How does a small protein grip a site built largely from β-strands? This one presents aromatic and aliphatic side chains to be covered, backbone groups that can take hydrogen bonds, and arginines whose charge must be accommodated. The target is a DUF4123 domain-containing protein from Pseudomonas, and the binder is an 88-residue minibinder.

Target sequence: MEDTGVPAYYWALLIDGSDRDSFQALIESSFILTHERSFNELPVSQYENAQNNQHLICLISTREFNAVTVRLVTNSTDFLEAIQRQRFAVPPPWIAFEGYNPAWWGTQLQGAQGYYNDQYFLPFFTGLSEAEKRAYYARYTVTQEWAASLALIGDE

Starting binder: MKIEDFIKFFKDMDPDPGEFDVIAEIVIIVGEGKFPPGKIHPINPEYVLEQIKELIKELEKYKDDPDAKKVLKILKKQKKKIEEYLSQ

This is the structural model for those sequences.
């Protein structure tokens, strides 16, 4: 019994810095920037599509995980679906936590590693097919040790 | 979130802002940790009302600050709009 009386949606994404321009192009295919402010020195951008009364607000941060965190609120379900179809990759643990020992990944992760793993990486990674995992590994230059560590996720 | 940072962000909002803008900016700023990533979350107006009430309570402690007064006026107006919506 949920009431969504305000027809708007929240979504938080973690994407690769190299995908930032593609994400921005997706915004600009549907919206026009109307206003920009800062919150704690992070850009907060407001967008509109006046023809169909659609709105988007984004807060972007590069402070975590060597990646781009996007927090957005929008009333545009078409835009949300467009993001989902793009399937932006979540940067892997060896990008998010340079120097982390792959032998320790997945065992009693806490703090930032646990949050990243549970909230961003696992939901993304476990949804990949074997072919998609191979492309992902090639894109991010996986080491043998990281590939071995991540192979254990599938055995659970 | 420090209330001073909230005041600093919201003080430059249009005195008569659109309802989406007020709600969205509150959710963007105070919603961290409340909405697990990896899913799209419908925004619940009762949640927004709760957040507005808490913000008003904190801002009342700064009633001598002109910026806080401006933000209070915006939030109290939005609170009324949401309360009227929920009472229908």
């Amino acid at each position: 019994m949920e009431d969504t009386g305000v027809p708007a949606y929240y979504w938080a994404l973690l994407i690769d810095g190299s995908d930032r321009d593609s994400f921005q192009a997706l915004i600009e295919s549907s919206f026009i920037l109307t206003h920009e402010r800062s919150f704690n020195e992070l850009p907060v951008s407001q967008y509109e599509n006046a023809q169909n009364n659609q709105h988007l607000i984004c807060l972007i941060s590069t402070r975590e995980f060597n990646a781009v965190t996007v927090r957005l609120v929008t009333n545009s379900t078409d835009f949300l679906e467009a993001i989902q179809r793009q399937r932006f990759a979540v940067p892997p643990p060896w990008i998010a936590f340079e120097g982390y020992n792959p032998a320790w990944w997945g065992t009693q992760l806490q703090g930032a590693q646990g949050y990243y793993n549970d909230q961003y990486f696992l939901p993304f990674f476990t949804g990949l097919s074997e072919a998609e995992k191979r492309a992902y590994y090639a894109r991010y230059t996986v080491t043998q040790e990281w590939a071995a560590s991540l192979a254990l996720i599938g055995d659970e | 979130m420090k209330i001073e940072d909230f005041i600093k962000f919201f003080k430059d909002m249009d005195p008569d802002p659109g309802e989406f803008d007020v709600i969205a900016e509150i959710v963007i700023i105070v919603g961290e940790g409340k909405f697990p990533p990896g899913k799209i979350h419908p925004i619940n107006p009762e949640y927004v009302l709760e957040q507005i009430k808490e913000l008003i309570k904190e801002l009342e402690k700064y009633k001598d600050d002109p910026d806080a007064k401006k933000v209070l006026k915006i939030l109290k107006k939005q609170k009324k709009k949401i309360e009227e919506y929920l009472s229908q």

Every structure and binding outcome here comes from a prediction model, with nothing measured. At the start, binder helix 1 lies against the target's F39, helix 2 crosses the strands around the target's V73, and the following loop runs along target residues A8 to A12. Each step substitutes binder residues in the running best, initially the starting design.

## Step 1: A loop methionine

M13->L replaces a residue that only grazes the target's R37. Predicted binding is essentially unchanged. Leucine is just as peripheral, so there is probably little to gain or lose, and methionine stays.

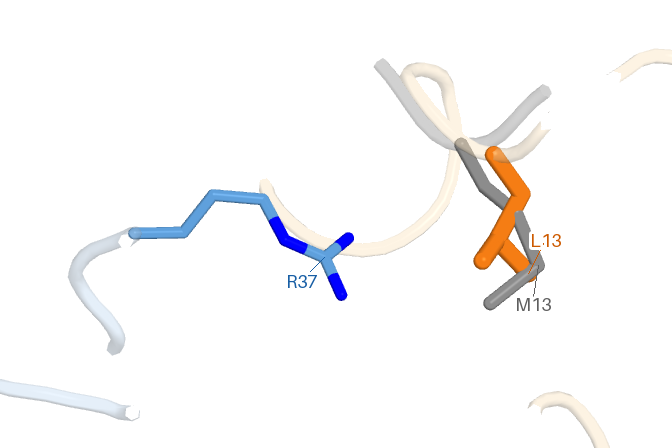
M13->L beside target R37, with the old side chain gray, the new one orange and target residues blue. Throughout, dashed lines are the polar contacts of just the one model drawn; some don't hold up in repeat predictions, and the text doesn't count them.

## Step 2: Along the loop

P36->K, K39->E and I40->Y come together. P36 brushes the target's Q119, K39 brushes its Y10 and W11, and I40 nestles among its Y9, W11, L80 and Q84. The variant is level by the score and is not kept. Tyrosine retains all of isoleucine's partners, E39 stays marginal and K36 has no lasting contact. The site apparently has room for a ring at 40, at least in this combination.

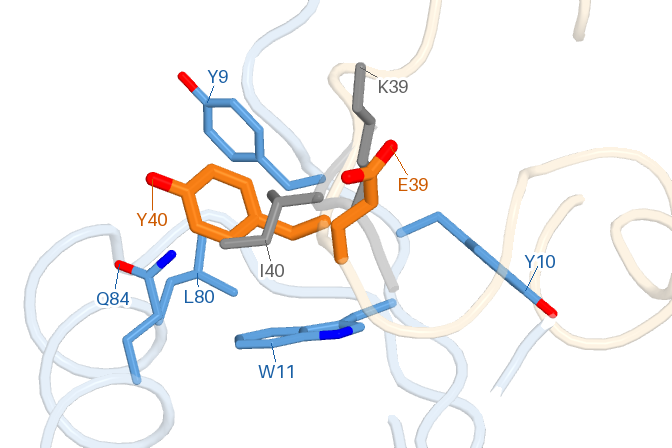
I40->Y and K39->E with target Y9, Y10, W11, L80 and Q84.

## Step 3: Leucine and histidine

I23->L changes a helix 2 residue with no consistent contact, while F35->H changes a loop ring resting on the target's Y10. The pair is predicted to weaken binding and is dropped. L23 skims the target's V6, and H35 no longer holds Y10. The smaller, more polar ring may be at fault, though neither substitution is tested alone.

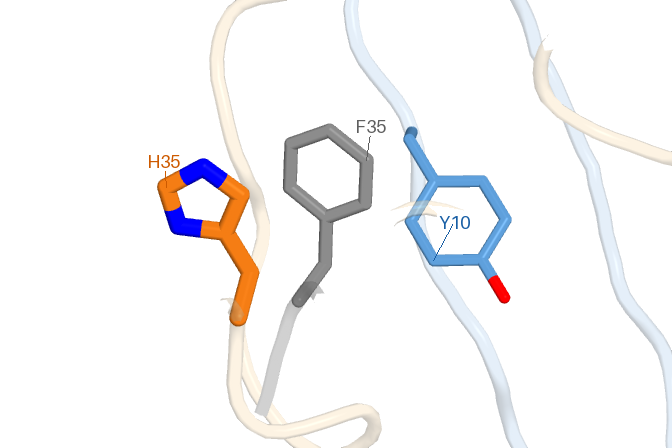
F35->H near target Y10.

## Step 4: Neighboring valines

F35->V and P36->V replace the ring on the target's Y10 and the proline skirting its Q119. This design is expected to be a much weaker binder. Both contacts persist, but binder P37 loses the target's A12. Two β-branched residues may reshape the loop, and valine offers Y10 less surface than a ring.

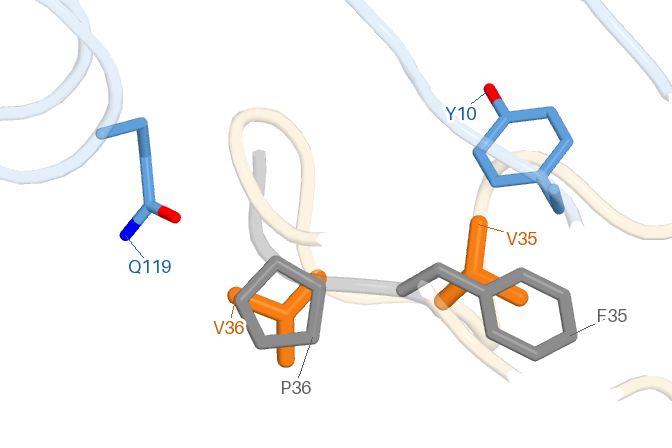
F35->V and P36->V with target Y10 and Q119.

## Step 5: The loop glycine

G38->S adds a side chain where the binder lightly touches the target's W11, A12 and Q119. The score barely moves, and glycine remains. Serine meets the target's P123 instead, suggesting that a small side chain fits without adding much.

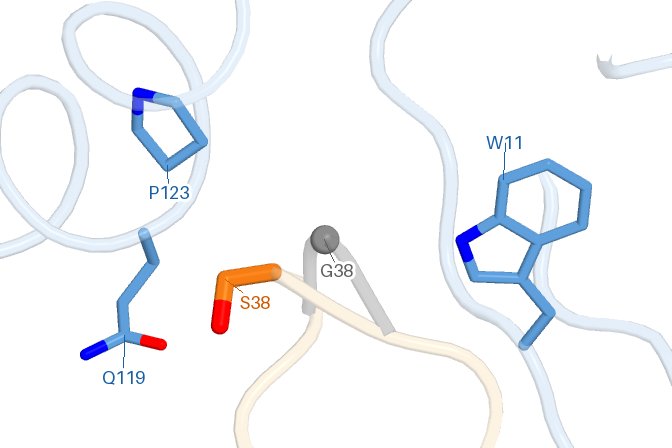
G38->S with target W11, Q119 and P123.

## Step 6: Glycine, aspartate and valine

I23->G, I29->D and I40->V alter three isoleucines. The first has no regular partner, the second leans on the target's F39, and the third sits against its Y9, W11, L80 and Q84. The result is far inferior by the score. No reliable binding pose emerges, so contacts cannot be read. Glycine may destabilize helix 2, aspartate suits an aromatic neighbor poorly, and valine fills less space; any could contribute.

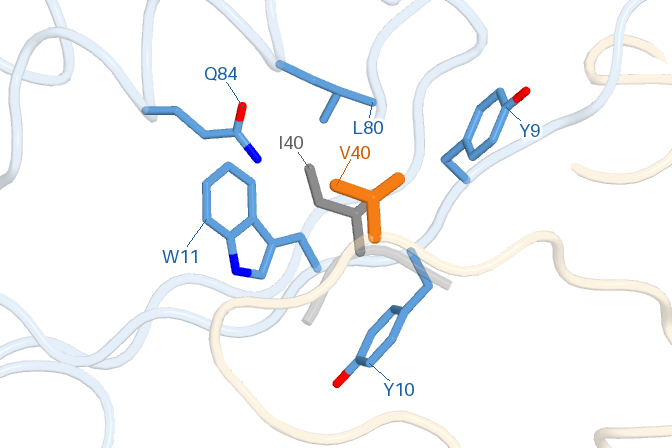
I40->V with target Y9, Y10, W11, L80 and Q84.

## Step 7: A tyrosine in helix 4

Y85->T removes a ring lying on the target's G5. Binding is predicted to stay about the same, so tyrosine is retained. Threonine just reaches the target's T4, while binder E25 gains a hydrogen bond to target Q46. This ring appears dispensable.

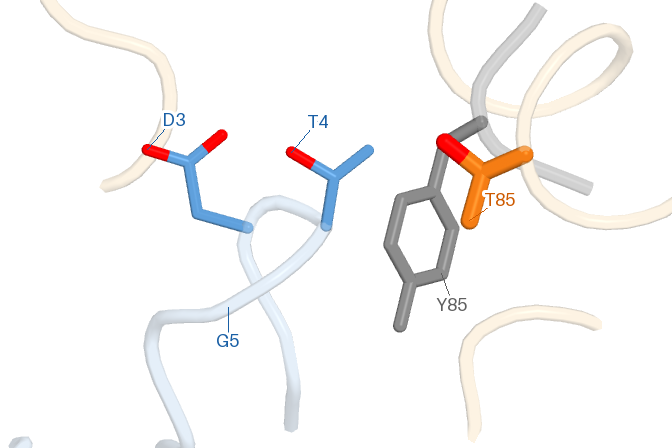
Y85->T with target D3, T4 and G5.

## Step 8: Helix 2 and a proline

The substitutions are F20->Q, E25->K and P37->V. F20 contacts the target's A8, H55, V73 and T74; E25 forms a salt bridge with its R37 and touches I57; P37 fits against its A12, Q119 and Y120. Together they are predicted to weaken binding sharply. Q20 hydrogen-bonds to target H55 but gives up the ring's packing, K25 brings positive charge near target R37, and V37 keeps proline's partners. Lost burial and repulsion plausibly outweigh the new hydrogen bonds, though valine may also cost something.

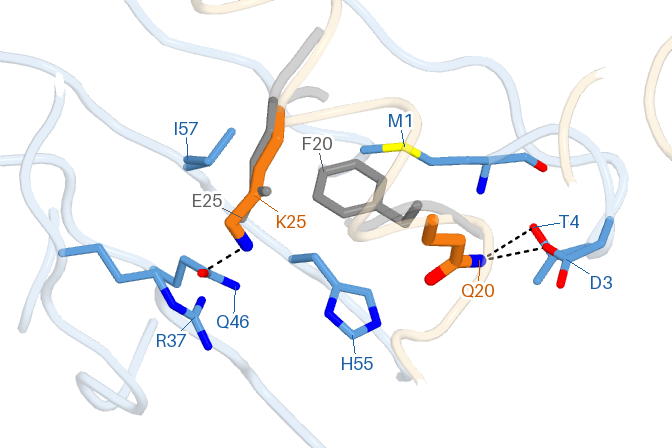
F20->Q and E25->K with target residues including R37, Q46, H55 and I57.

## Step 9: Adding a hydroxyl

F35->Y adds a hydroxyl to the ring against the target's Y10. The variant is expected to be a stronger binder and becomes the running best. Tyrosine keeps that contact, while binder A24 gains target I57 and E25 trades I57 for a hydrogen bond to target Q46. The hydroxyl has no evident partner, so the gain is not fully explained. Given the histidine and valine variants, a six-membered ring seems to suit this spot.

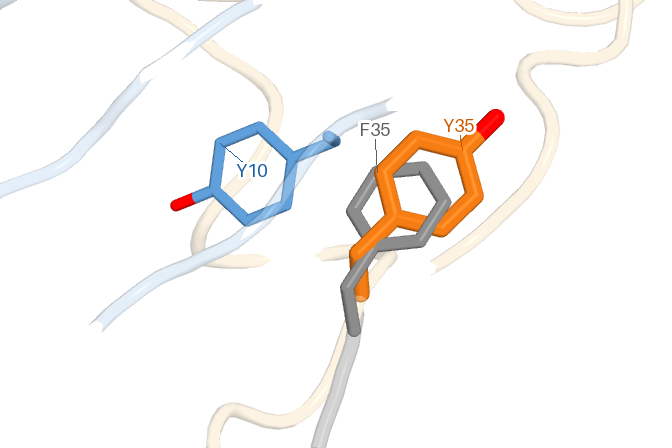
F35->Y beside target Y10.

## Step 10: Helix 1 and the loop

D5->S shortens a residue touching the target's F39 and N40, and P37->V replaces the proline now against its A12, Y115, Q119 and Y120. Predicted binding weakens greatly, and the model finds no dependable pose. Losing proline's backbone constraint could disturb the loop, but serine's share is unknown.

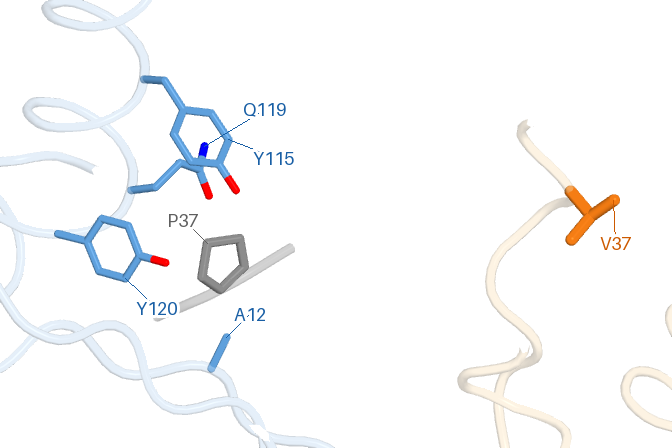
P37->V, laid onto the earlier design's pose, with target A12, Y115, Q119 and Y120.

## Step 11: Three nonpolar contacts

F6->I, I29->R and Y35->N are combined. F6 grazes the target's F39, I29 packs against it, and Y35 rests on its Y10. By the score, this design is greatly inferior. None of the new residues keeps a stable contact, and binder M1 and D5 also leave target F39. Uncovering two target rings at once is a likely cause.

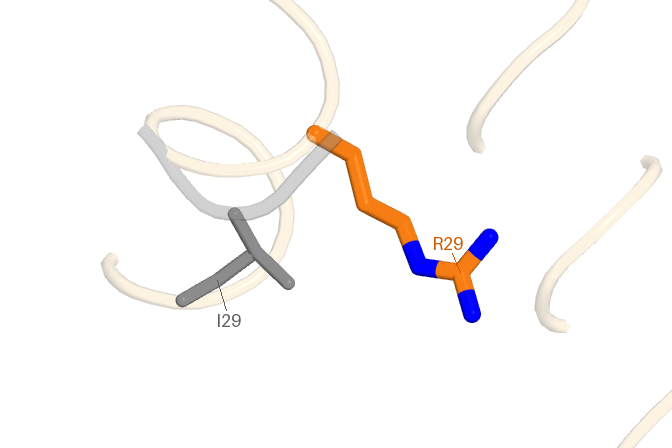
I29->R, with the old binder laid onto the new pose and no target residue near enough to draw.

## Step 12: Valine and phenylalanine

P37->V accompanies I40->F. The proline meets the target's A12, Y115, Q119 and Y120, and the isoleucine its Y9, W11, L80 and Q84. A much weaker binder is expected. The pose shifts, and V37 keeps only Q119, while F40 retains all of isoleucine's partners. Since tyrosine is tolerated at 40 and every design with V37 fares badly, valine is the likelier cause, though never isolated.

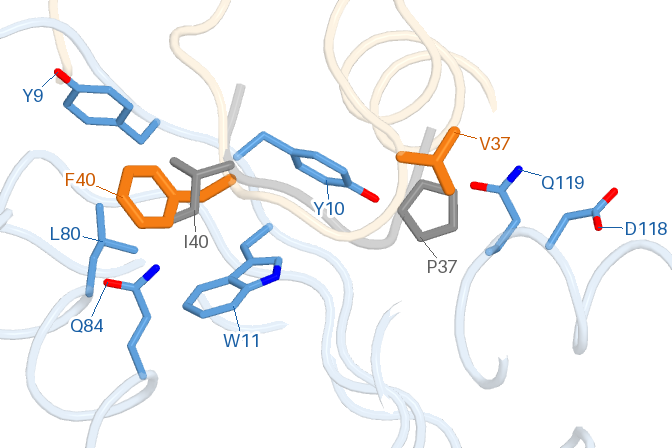
I40->F and P37->V with target residues including Y9, W11, L80, Q84 and Q119.

## Step 13: The loop lysine

K39->L swaps a residue at the fringe of the target's Y10 and W11. This single substitution is predicted to weaken binding substantially. Leucine makes the same faint contacts, so the interface does not explain the drop. Glutamate is tolerated here in step 2, hinting that the position prefers a polar residue of either charge.

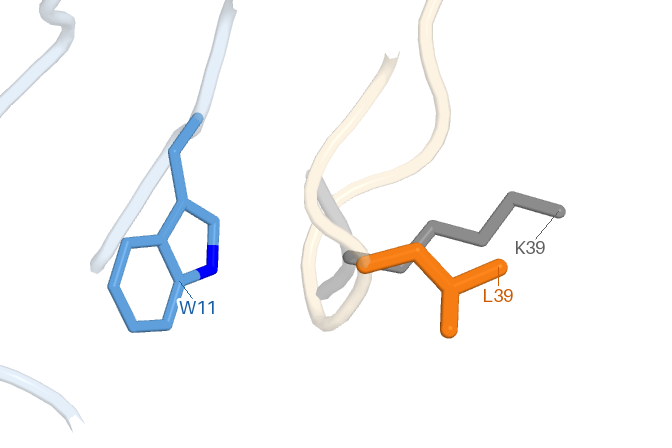
K39->L near target W11.

## Step 14: Two glutamates

E19->S and E25->Y both fall in helix 2. E19 brushes the target's E2, while E25 pairs with its R37 and hydrogen-bonds to its Q46. The design is superior by the score and takes over as the running best. S19 meets target D3. Y25 hydrogen-bonds to target R37 and Q46 and packs against R37, V44 and I57. Tyrosine probably adds burial while preserving polar partners, and serine removes negative charge near an acidic stretch; the credit cannot be divided.

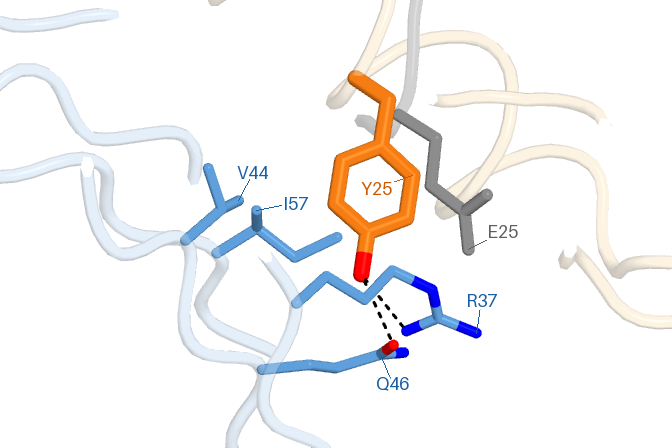
E25->Y with target R37, V44, Q46 and I57.

## Step 15: Smaller side chains

F9->I trims a helix 1 ring spanning the target's R37, S38, F39 and V44, and P37->A trims the proline against its A12, Y115, Q119 and Y120. Predicted binding holds steady, and neither is adopted. I9 keeps only target F39, while A37 touches target Y120 and makes a backbone hydrogen bond with Q119. Proline is thus not essential, and valine's trouble may lie in its branching.

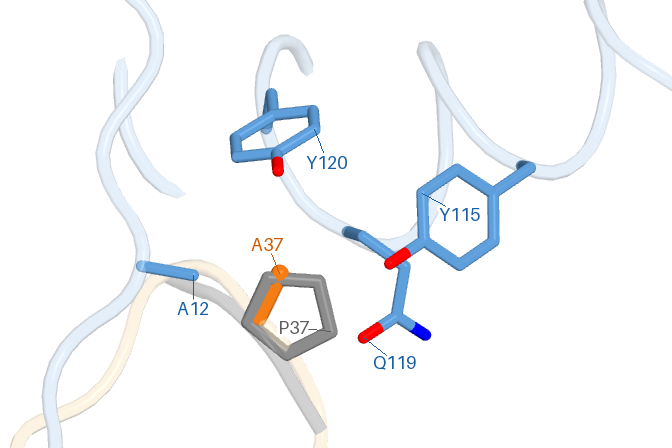
P37->A with target A12, Y115, Q119 and Y120.

## Step 16: Across three helices

In F6->W, E32->Q and I82->L, the old F6 and I82 graze the target's F39 and T4, respectively. E32, originally paired with target R71, by now has no steady partner. The combination is predicted to strengthen binding and is carried forward. W6 packs against target F39, and Q32 hydrogen-bonds to target R71 and makes a backbone hydrogen bond with Y10. L82 remains marginal. The larger ring and the amide are the probable contributors, though neither is tested alone.

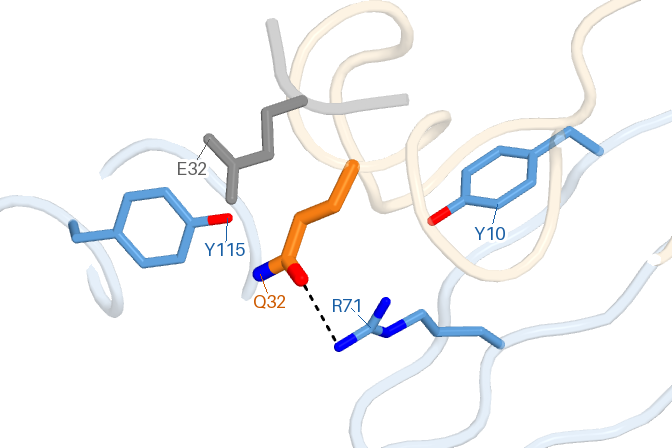
E32->Q with target Y10, R71 and Y115.

## Step 17: Beside the target strand

V27->L, P37->N and I43->T are made together. V27 touches the target's Y10 and V73, and P37 its A12, Q119 and Y120. I43 pairs with the backbone of target A8 and contacts A8, Y9, Y10 and V73. The variant is inferior by the score. L27 loses Y10, N37 only skims the target, and T43 keeps the backbone bond but loses Y10 and V73. Thinner nonpolar packing likely accounts for the decline.

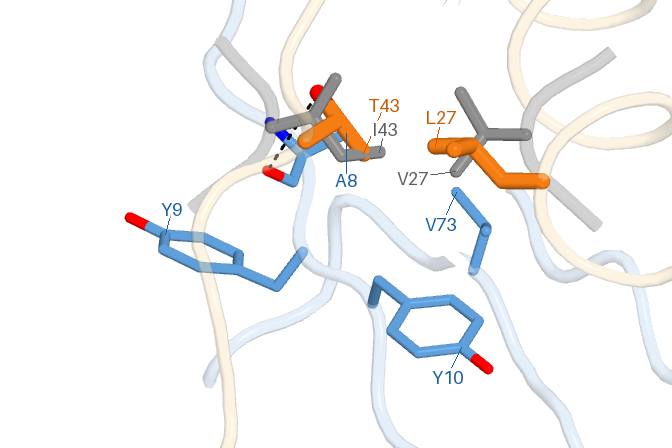
I43->T and V27->L with target A8, Y9, Y10 and V73.

## Step 18: Two isoleucines and a glutamine

I29->V, I40->N and Q78->M change residues that contact, respectively, the target's F39 and R71, its Y9, W11, L80 and Q84, and its T4 backbone. This design is expected to bind far more weakly. V29 keeps F39 but loses a backbone hydrogen bond with R71, N40 retains only W11 and L80, and methionine cannot replace glutamine's hydrogen bond. These losses probably add up.

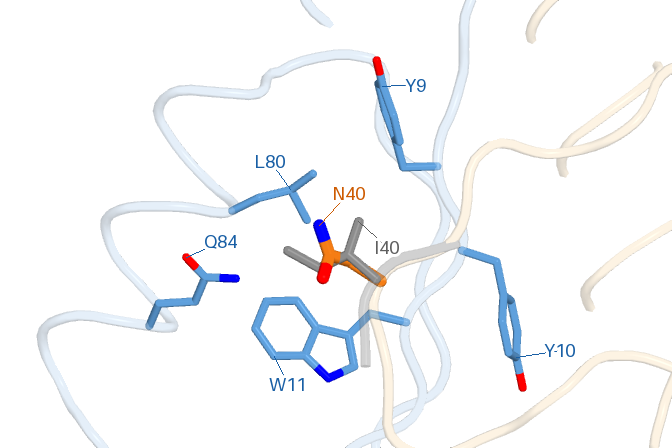
I40->N with target Y9, Y10, W11, L80 and Q84.

## What the target wants

The best design overall comes from step 16 and carries F6->W, E19->S, E25->Y, E32->Q, F35->Y and I82->L. It is expected to be a much stronger binder than the start, and its interface is predicted with confidence.

Final binder: MKIEDWIKFFKDMDPDPGSFDVIAYIVIIVGQGKYPPGKIHPINPEYVLEQIKELIKELEKYKDDPDAKKVLKILKKQKKKLEEYLSQ

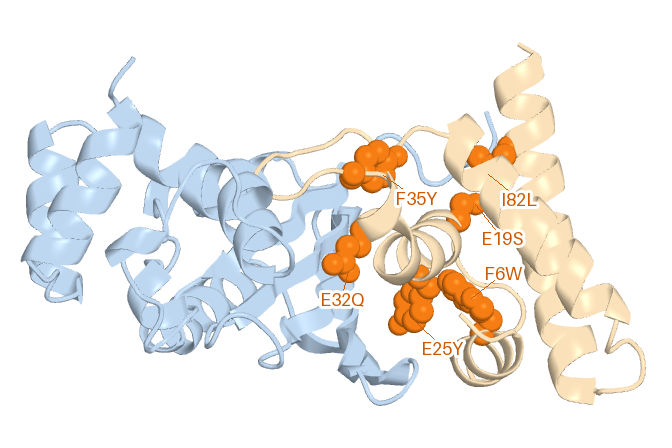
The final complex, with the target pale blue, the binder pale orange and side chains that differ from the start as orange spheres.

The predictions favor nonpolar cover for the target's strands. Binder W6, F9 and I29 meet the target's F39; F20, V27, I28 and I43 surround its V73; and Y35 rests on its Y10. Position 40 appears to need a sizeable, largely nonpolar side chain against target Y9, W11 and L80. Backbone hydrogen bonds from binder G38, H41 and I43 fasten the loop along the target strand.

Near the target's arginines, the favored designs use neutral hydrogen-bonding residues: tyrosine at binder position 25 for R37 and Q46, and glutamine at 32 for R71. Serine at 19 faces the target's acidic N-terminus.

The predictions argue against leucine at binder position 39. With less certainty, because these appear only in combinations, they disfavor valine at 37, positive charge at 25, either charge at 29, small or polar replacements at 20, 40 and 43, and loss of the six-membered ring at 35.